Designing a minibinder against a bacterial PAS fold-4 domain

The starting design is a helical minibinder of 77 residues that lays its second and third helices against the target, a bacterial PAS fold-4 domain-containing protein. Nothing here has been made or tested, so all structures and binding effects are computed predictions.

Target sequence: MTADELRVVTEVPFLFWVKDQTGVYLWGNRKICQLAGDDVTGKTDRELPWSNNADALKAADDRVFSSGKPEYLQEYVDKSSCGEATLSVCKWLDEFEGRDCCFGISFIVDSQ

Starting binder: HLSIPEYLEQNKDDPAVILGRILFKAYLKLREAARDKFGDEEIVQEKLQEFVNNIFNRMDDKYRKALELFLQQVAEQ

Computed backbone of the complex, before any changes:
Amino acid sequence: MTADELRVVTEVPFLFWVKDQTGVYLWGNRKICQLAGDDVTGKTDRELPWSNNADALKAADDRVFSSGKPEYLQEYVDKSSCGEATLSVCKWLDEFEGRDCCFGISFIVDSQ
Amino acid sequence: HLSIPEYLEQNKDDPAVILGRILFKAYLKLREAARDKFGDEEIVQEKLQEFVNNIFNRMDDKYRKALELFLQQVAEQ
């Protein structure tokens, strides 16, 4: 999959992102950048408002890389442009620009 | 009179079809992960429906229609 192909998910009302094996965001759509209050490209979760949660987020990413199997889980961030948030997340391994990457699709779960 | 696979291939460069293909892959990955985690097909279908509702019902109708065609291929198998 290429960055050009991902342009179609730029404006969707849910989060879509791609991280490399080191946890660096290679691509993020408008929604995840809005949640971060910043362009996520070139950053890790440790460099974003939810840095306190970075270890837990990376542990899930690492399981996807090591197993090659997708994961479905809820993930928590203590700080974002929307404050505290819990997200329903699906992560999977796929190629991005010729590299194995962790892809993610997620949405904020309403507290109700 | 085109079959669903023929229509999707003939229109593979349409942004709506590209989006549908990406979201369909995500749907299949979610199904695999949910089956591994829950094991109960009724719970798996509930999680898939929740995902579709949160992704699908929030999109423009033309993009939603492409995803529907991909999902129909699964139902026909």
């Amino acid at each position: 999959m290429t960055a050009d192909e991902l342009r179609v998910v730029t404006e969707v009302p849910f989060l879509f992102w791609v991280k490399d094996q080191t946890g660096v965001y290679l691509w993020g759509n408008r929604k995840i950048c809005q949640l971060a209050g910043d362009d996520v490209t070139g950053k890790t979760d440790r460099e974003l408002p939810w840095s306190n949660n970075a270890d837990a987020l990376k542990a899930a990413d690492d399981r996807v890389f090591s197993s090659g199997k997708p994961e479905y889980l809820q993930e928590y961030v203590d700080k974002s442009s929307c404050g505290e948030a819990t997200l329903s997340v699906c992560k999977w391994l796929d190629e991005f620009e010729g590299r194995d990457c962790c892809f993610g699709i997620s949405f904020i779960v309403d507290s109700q | 009179h085109l079959s669903i696979p023929e229509y999707l291939e003939q229109n593979k460069d349409d942004p709506a079809v590209i989006l549908g293909r990406i979201l369909f892959k995500a749907y299949l990955k979610l199904r695999e992960a949910a089956r591994d985690k829950f094991g109960d097909e009724e719970i798996v279908q509930e999680k898939l429906q929740e995902f579709v509702n949160n992704i699908f019902n929030r999109m423009d109708d033309k993009y939603r229609k492409a995803l529907e065609l991909f999902l129909q291929q699964v139902a026909e198998q």

The binder's second helix runs from the target's helical Val8 and Val9, across strand residues Trp92 and Ile105, to Pro70 and Tyr72. Along the way, binder Lys25 forms a salt bridge with target Asp94. The third helix meets the target's Tyr72, Ile105, Phe107, Pro13 and Phe14. Each candidate makes one change to the current lead, the best design so far, which at first is the starting design.

1. Problem: How does a candidate with proline in place of Glu32 compare with the current lead in affinity? Solution: It is predicted to fall far short. Glu32, in the second helix, rests against target Pro70, whereas the proline finds no lasting partner. The binder shifts, and its Leu19 leaves target Val8 and Val9 for Phe14. Proline lacks the backbone hydrogen that a helix needs, so a distorted helix is a plausible cause.

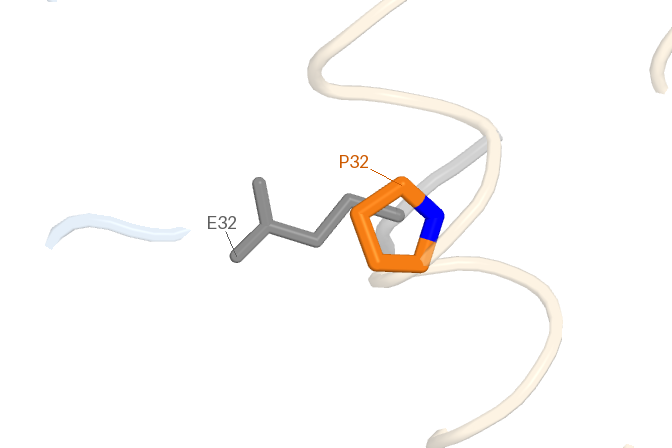
Proline in place of Glu32, with the old binder laid onto the new pose, the old side chain gray and the new one orange; target residues, blue in close-ups, are too distant to appear. In every panel, a dashed line is a polar contact in that particular model; some don't hold up in repeat predictions, and the text doesn't count them.

2. Problem: Could valine in place of Ala33 weaken the interaction? Solution: Yes, it is predicted to. Ala33, in the second helix, fits against target Pro70, Glu71 and Tyr72, while valine reaches Lys69 and Pro70 instead. Binder Lys37 and Phe38 also lose hold of Tyr72. The branched side chain probably keeps this end of the helix from settling close.

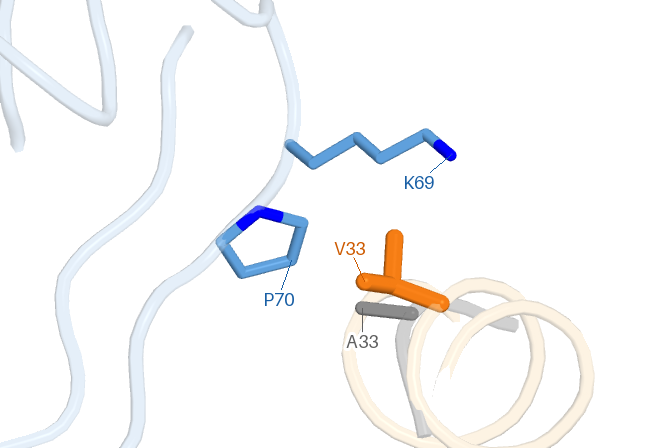
Valine in place of Ala33, with the old binder laid onto the new pose, beside target Lys69 and Pro70.

3. Problem: Tighter or looser binding with lysine in place of Ile18? Solution: Tighter, by prediction, and this candidate becomes the current lead. Both side chains touch target Val8 from early in the second helix, so the contacts do not explain the gain. Lysine may keep a nonpolar contact through its stem while its charge suits the nearby target Glu5, though no salt bridge appears.

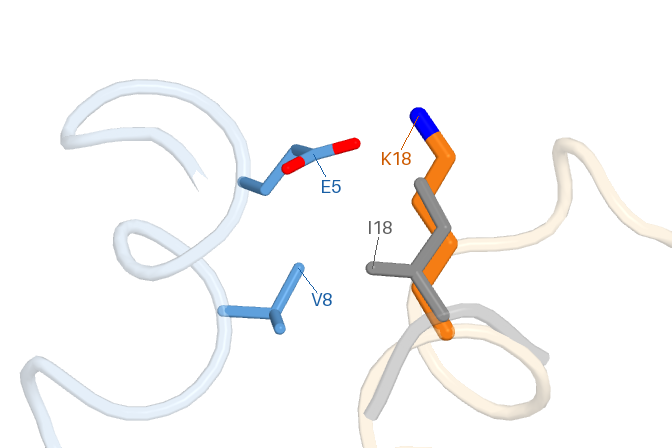
Lysine in place of Ile18, near target Glu5 and Val8.

4. Problem: How does leucine in place of Ala34 compare with the current lead? Solution: It is predicted to bind better and takes over as the current lead, keeping Lys18. Ala34, in the second helix, has no regular target partner, but leucine reaches Tyr72. Farther away, binder Met59 and Tyr63 gain contact with target Val12, and Tyr63 hydrogen-bonds to the backbone of Glu11. Covering more of the Tyr72 ring with a nonpolar side chain likely helps seat the binder.

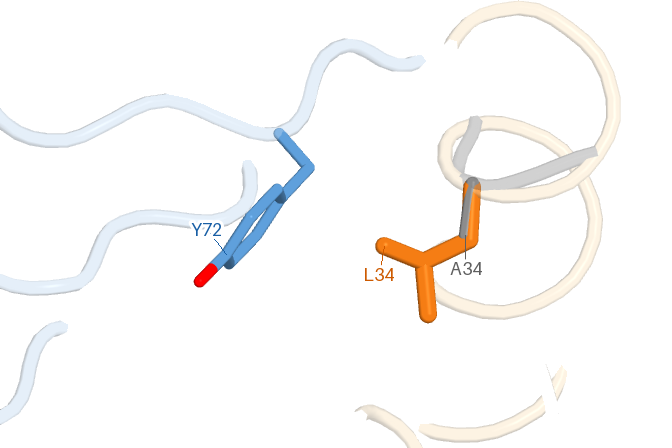
Leucine in place of Ala34, beside target Tyr72.

5. Problem: Could isoleucine in place of Lys29 weaken the interaction? Solution: Yes, the predicted loss is large. Either residue lies against target Pro70 and Trp92 from the middle of the second helix, so local contacts say little. Elsewhere, binder Ala26 loses target Ile105, and Met59 loses Val12 and Pro13. A slender, flexible lysine may fit along the tryptophan ring better than a branched residue can.

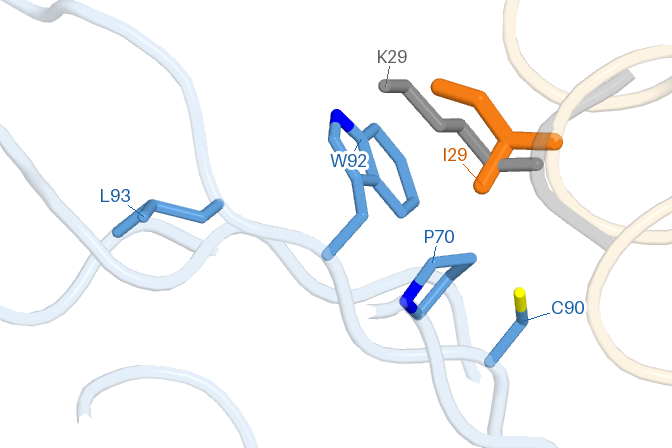
Isoleucine in place of Lys29, among target Pro70, Cys90, Trp92 and Leu93.

6. Problem: Tighter or looser binding with glutamine in place of Lys37? Solution: Looser, in the model. Glutamine keeps this second-helix position's hydrogen bond to the backbone of target Tyr72 and also leans against that residue, but binder Phe38 and Lys47 lose it. Preserving the hydrogen bond seems insufficient, and lysine's length or charge may matter too.

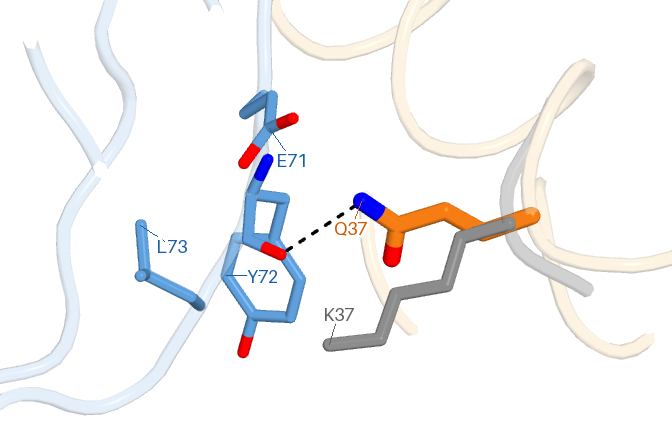
Glutamine in place of Lys37, near target Glu71, Tyr72 and Leu73.

7. Problem: How does methionine in place of the binder's Gln73 compare with the current lead? Solution: Its predicted affinity is a close match, and the change is not kept. The position lies in the fourth helix, and neither side chain engages the target consistently, which probably explains the indifference.

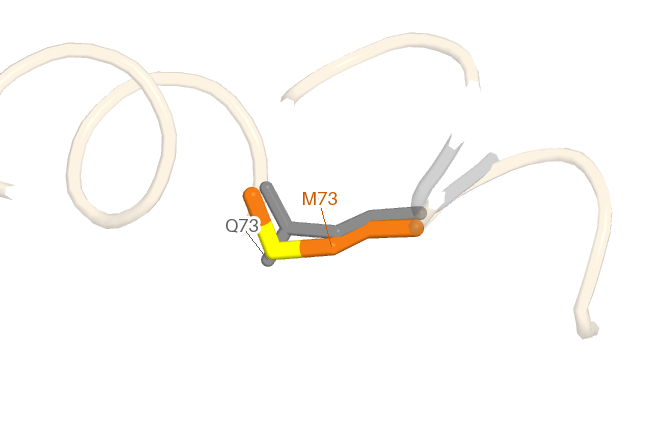
Methionine in place of Gln73, with no target residue near enough to show.

8. Problem: Could leucine in place of Phe51 weaken the interaction? Solution: Yes, severely, according to the prediction. From the third helix, Phe51 spans target Ile105 and Phe107, while leucine retains only Phe107. Binder Asn54 and Arg58 lose Phe107 as well. This nonpolar strand surface appears to need the breadth of the aromatic ring.

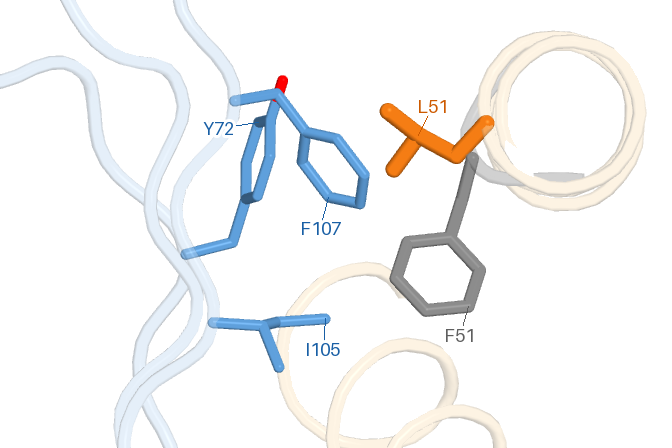
Leucine in place of Phe51, near target Tyr72, Ile105 and Phe107.

9. Problem: Tighter or looser binding with histidine in place of Arg58? Solution: Looser is the prediction. Arg58, at the end of the third helix, touches target Pro13 and Phe107 and hydrogen-bonds to the backbone of Ile108. Histidine keeps only Pro13, and neighboring binder Met59 loses Val12, Pro13 and Phe14. The smaller side chain probably lacks the reach to anchor this corner.

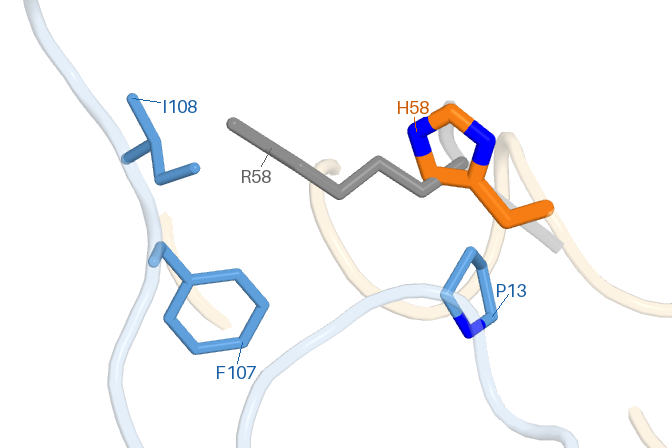
Histidine in place of Arg58, near target Pro13, Phe107 and Ile108.

10. Problem: How does valine in place of Leu19 compare with the current lead? Solution: It falls short in predicted affinity. Leu19, early in the second helix, contacts target Val8 and Val12, whereas valine contacts Val8 and Val9. Binder Ile55 and Arg58 also come away from target Phe107. A shorter, branched residue may seat the binder differently on this nonpolar patch.

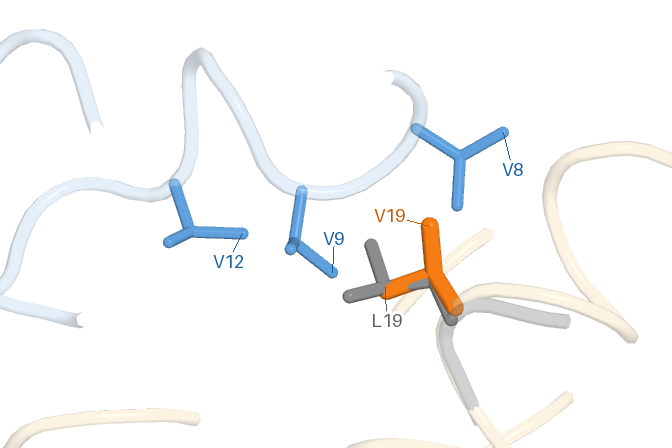
Valine in place of Leu19, near target Val8, Val9 and Val12.

11. Problem: Could tryptophan in place of Arg58 weaken the interaction? Solution: Unlikely; predicted binding stays similar, and the current lead stands. Tryptophan gives up target Phe107 and Ile108 but covers Glu11, Val12 and Pro13, with a hydrogen bond to the Glu11 backbone. These new contacts seem to offset the losses, suggesting that a positive charge is not essential here.

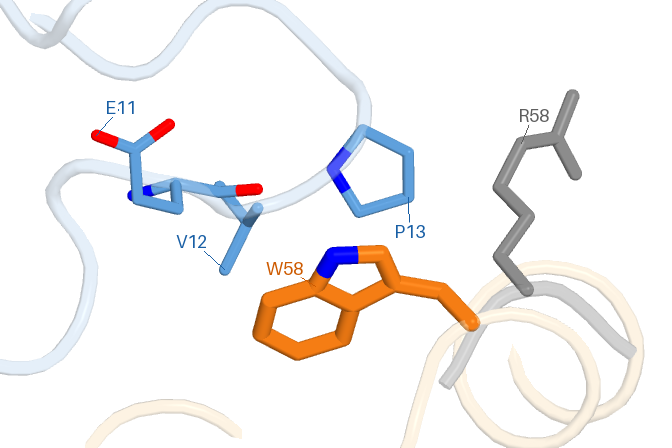
Tryptophan in place of Arg58, with the old binder laid onto the new pose, beside target Glu11, Val12 and Pro13.

12. Problem: Tighter or looser binding with glutamate in place of Arg58? Solution: Looser, as computed. Like histidine, glutamate holds only target Pro13, and binder Met59 again loses Val12 and Pro13. Taken together, the variants suggest that position 58 needs a large side chain able to hydrogen-bond to the target's backbone.

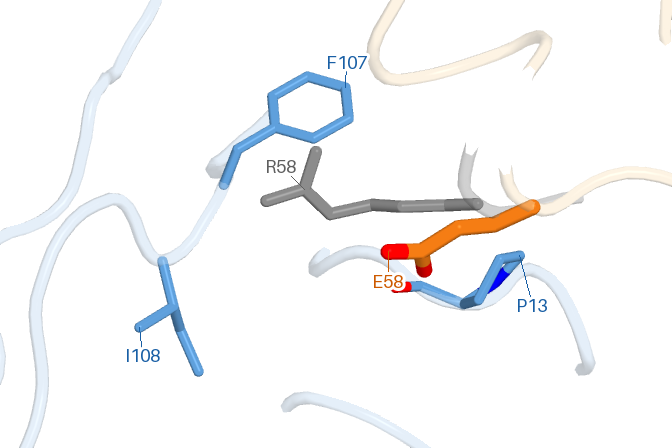
Glutamate in place of Arg58, near target Pro13, Phe107 and Ile108.

13. Problem: How does proline in place of Ala26 compare with the current lead? Solution: The two are predicted to bind about equally, so alanine stays. Ala26, in the second helix, touches target Trp92 and Ile105, and proline keeps Trp92. Such tolerance is surprising within a helix, and the contacts do not account for it, though proline's compactness may help.

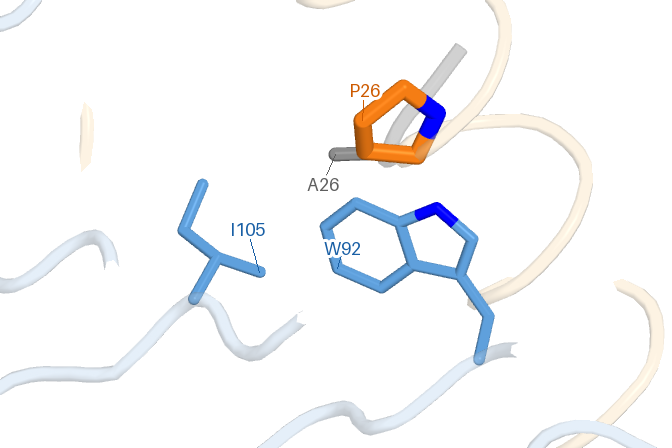
Proline in place of Ala26, near target Trp92 and Ile105.

14. Problem: Could arginine in place of Leu30 weaken the interaction? Solution: Yes, a steep drop is expected. Leu30 sits against target Tyr72 and Cys90 from the middle of the second helix, while arginine loses both and merely grazes Phe107. Binder Ala26 also parts from target Ile105. A long, charged side chain is probably hard to accommodate in this nonpolar center.

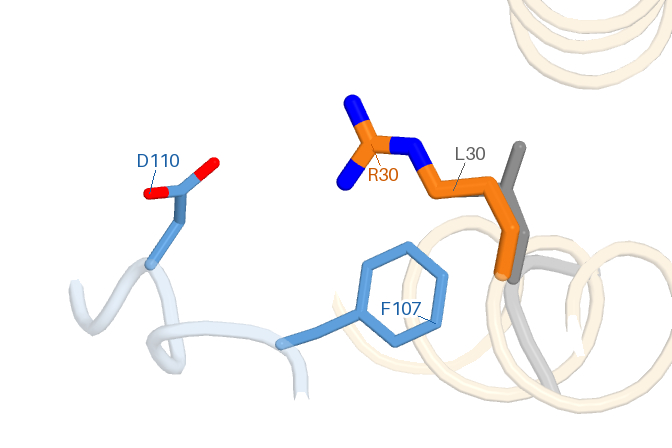
Arginine in place of Leu30, with the old binder laid onto the new pose, near target Phe107 and Asp110.

15. Problem: Tighter or looser binding with isoleucine in place of Leu34? Solution: Looser, the prediction says. Isoleucine still meets target Tyr72, but binder Lys47 loses that residue and Met59 loses Val12 and Pro13. The two side chains are the same size, so shape is the likely cause: isoleucine branches next to the backbone, which suits a helix less well.

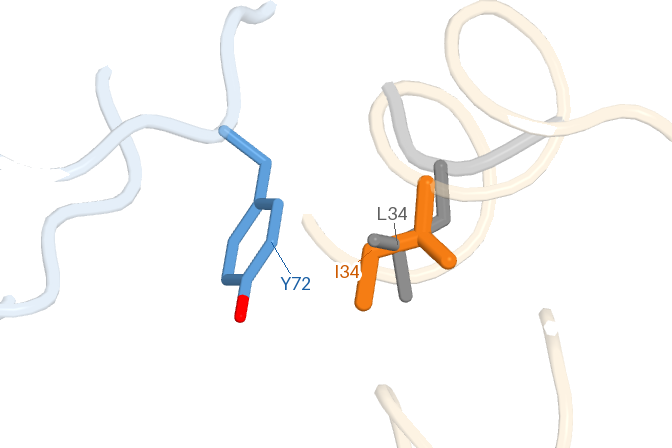
Isoleucine in place of Leu34, beside target Tyr72.

16. Problem: How does tryptophan in place of Leu19 compare with the current lead? Solution: It is predicted to bind less well. Tryptophan keeps target Val8 and trades Val12 for Val9. Binder Lys18 loses Val8, and Leu23 moves from target Phe14 to Val9 and Val12. The bulky ring appears to push its neighbors out of position.

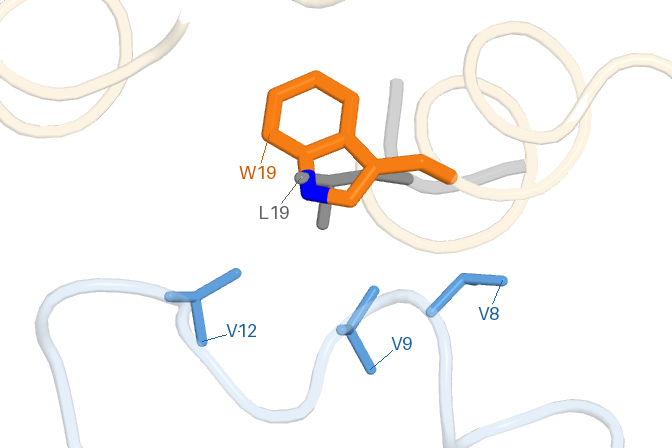
Tryptophan in place of Leu19, near target Val8, Val9 and Val12.

17. Problem: Could tyrosine in place of Leu19 weaken the interaction? Solution: Yes, weaker binding is predicted. Tyrosine retains target Val8 and Val12 and adds Val9, yet binder Lys18 and Leu23 are displaced as they are with tryptophan. Keeping Val12 is therefore not enough. With smaller and larger residues both faring worse, leucine's size and shape seem to be what fits.

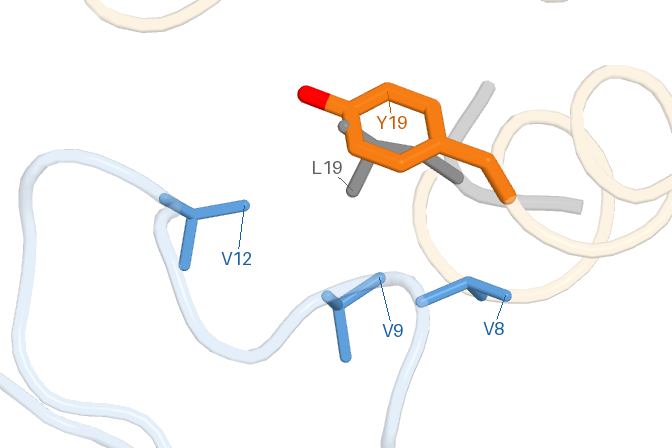
Tyrosine in place of Leu19, near target Val8, Val9 and Val12.

18. Problem: Tighter or looser binding with phenylalanine in place of Leu23? Solution: Much looser, by prediction. Leu23, in the second helix, lies against target Phe14, but phenylalanine contacts Ile105 instead. The salt bridge from binder Lys25 to target Asp94 disappears, as does binder Ile55's contact with Phe107. The ring is probably too large for leucine's space and unsettles both helices.

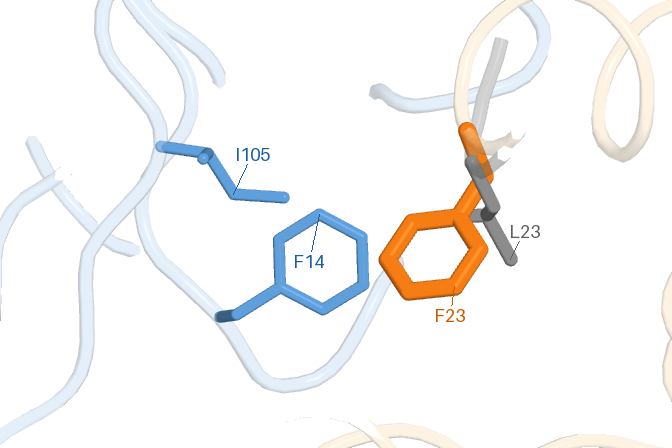
Phenylalanine in place of Leu23, near target Phe14 and Ile105.

19. Problem: How does lysine in place of Tyr63 compare with the current lead? Solution: Its computed affinity falls short. From the loop after the third helix, Tyr63 hydrogen-bonds to the backbone of target Glu11 and rests on Val12. Lysine sustains neither contact, so the ring and its hydroxyl likely secure this edge of the interface.

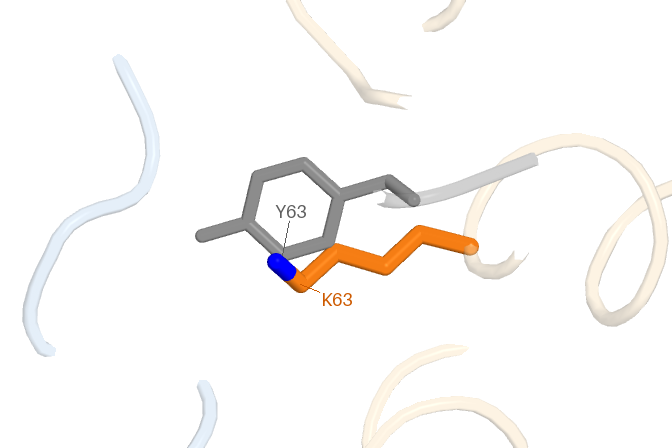
Lysine in place of Tyr63, with the old binder laid onto the new pose and no target residue close enough to show.

The best design overall is candidate 4, which carries lysine in place of Ile18 and leucine in place of Ala34. It is predicted to bind far better than the starting design, with a confidently modelled interface.

Final binder: HLSIPEYLEQNKDDPAVKLGRILFKAYLKLREALRDKFGDEEIVQEKLQEFVNNIFNRMDDKYRKALELFLQQVAEQ

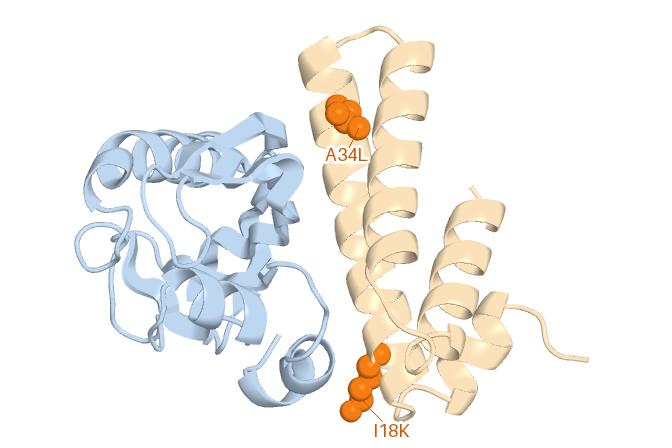
The whole final complex, with the target pale blue, the binder pale orange and the changed side chains, Lys18 and Leu34, as orange spheres.

For this target, the predictions favor a closely fitted nonpolar center: binder Leu23 against target Phe14, Leu30 against Tyr72 and Cys90, and Phe51 across Ile105 and Phe107. Around it, they favor leucine at binder positions 19 and 34, a small alanine at 33, and lysines at 18, 29 and 37, with Glu32 left beside target Pro70. The target's loop from Glu11 to Phe14 is best met by binder Tyr63 and a large hydrogen-bond donor at 58, either arginine or tryptophan. Binder positions 26 and 73 tolerate the changes tried.

The predictions disfavor proline at binder position 32, arginine at 30, aromatic rings at 19 or 23, smaller residues at 51 or 58, and side chains that branch next to the backbone at 19, 29, 33 or 34. Several candidates keep their local contacts and still fare worse, so a change is best judged by how the whole binder sits afterward.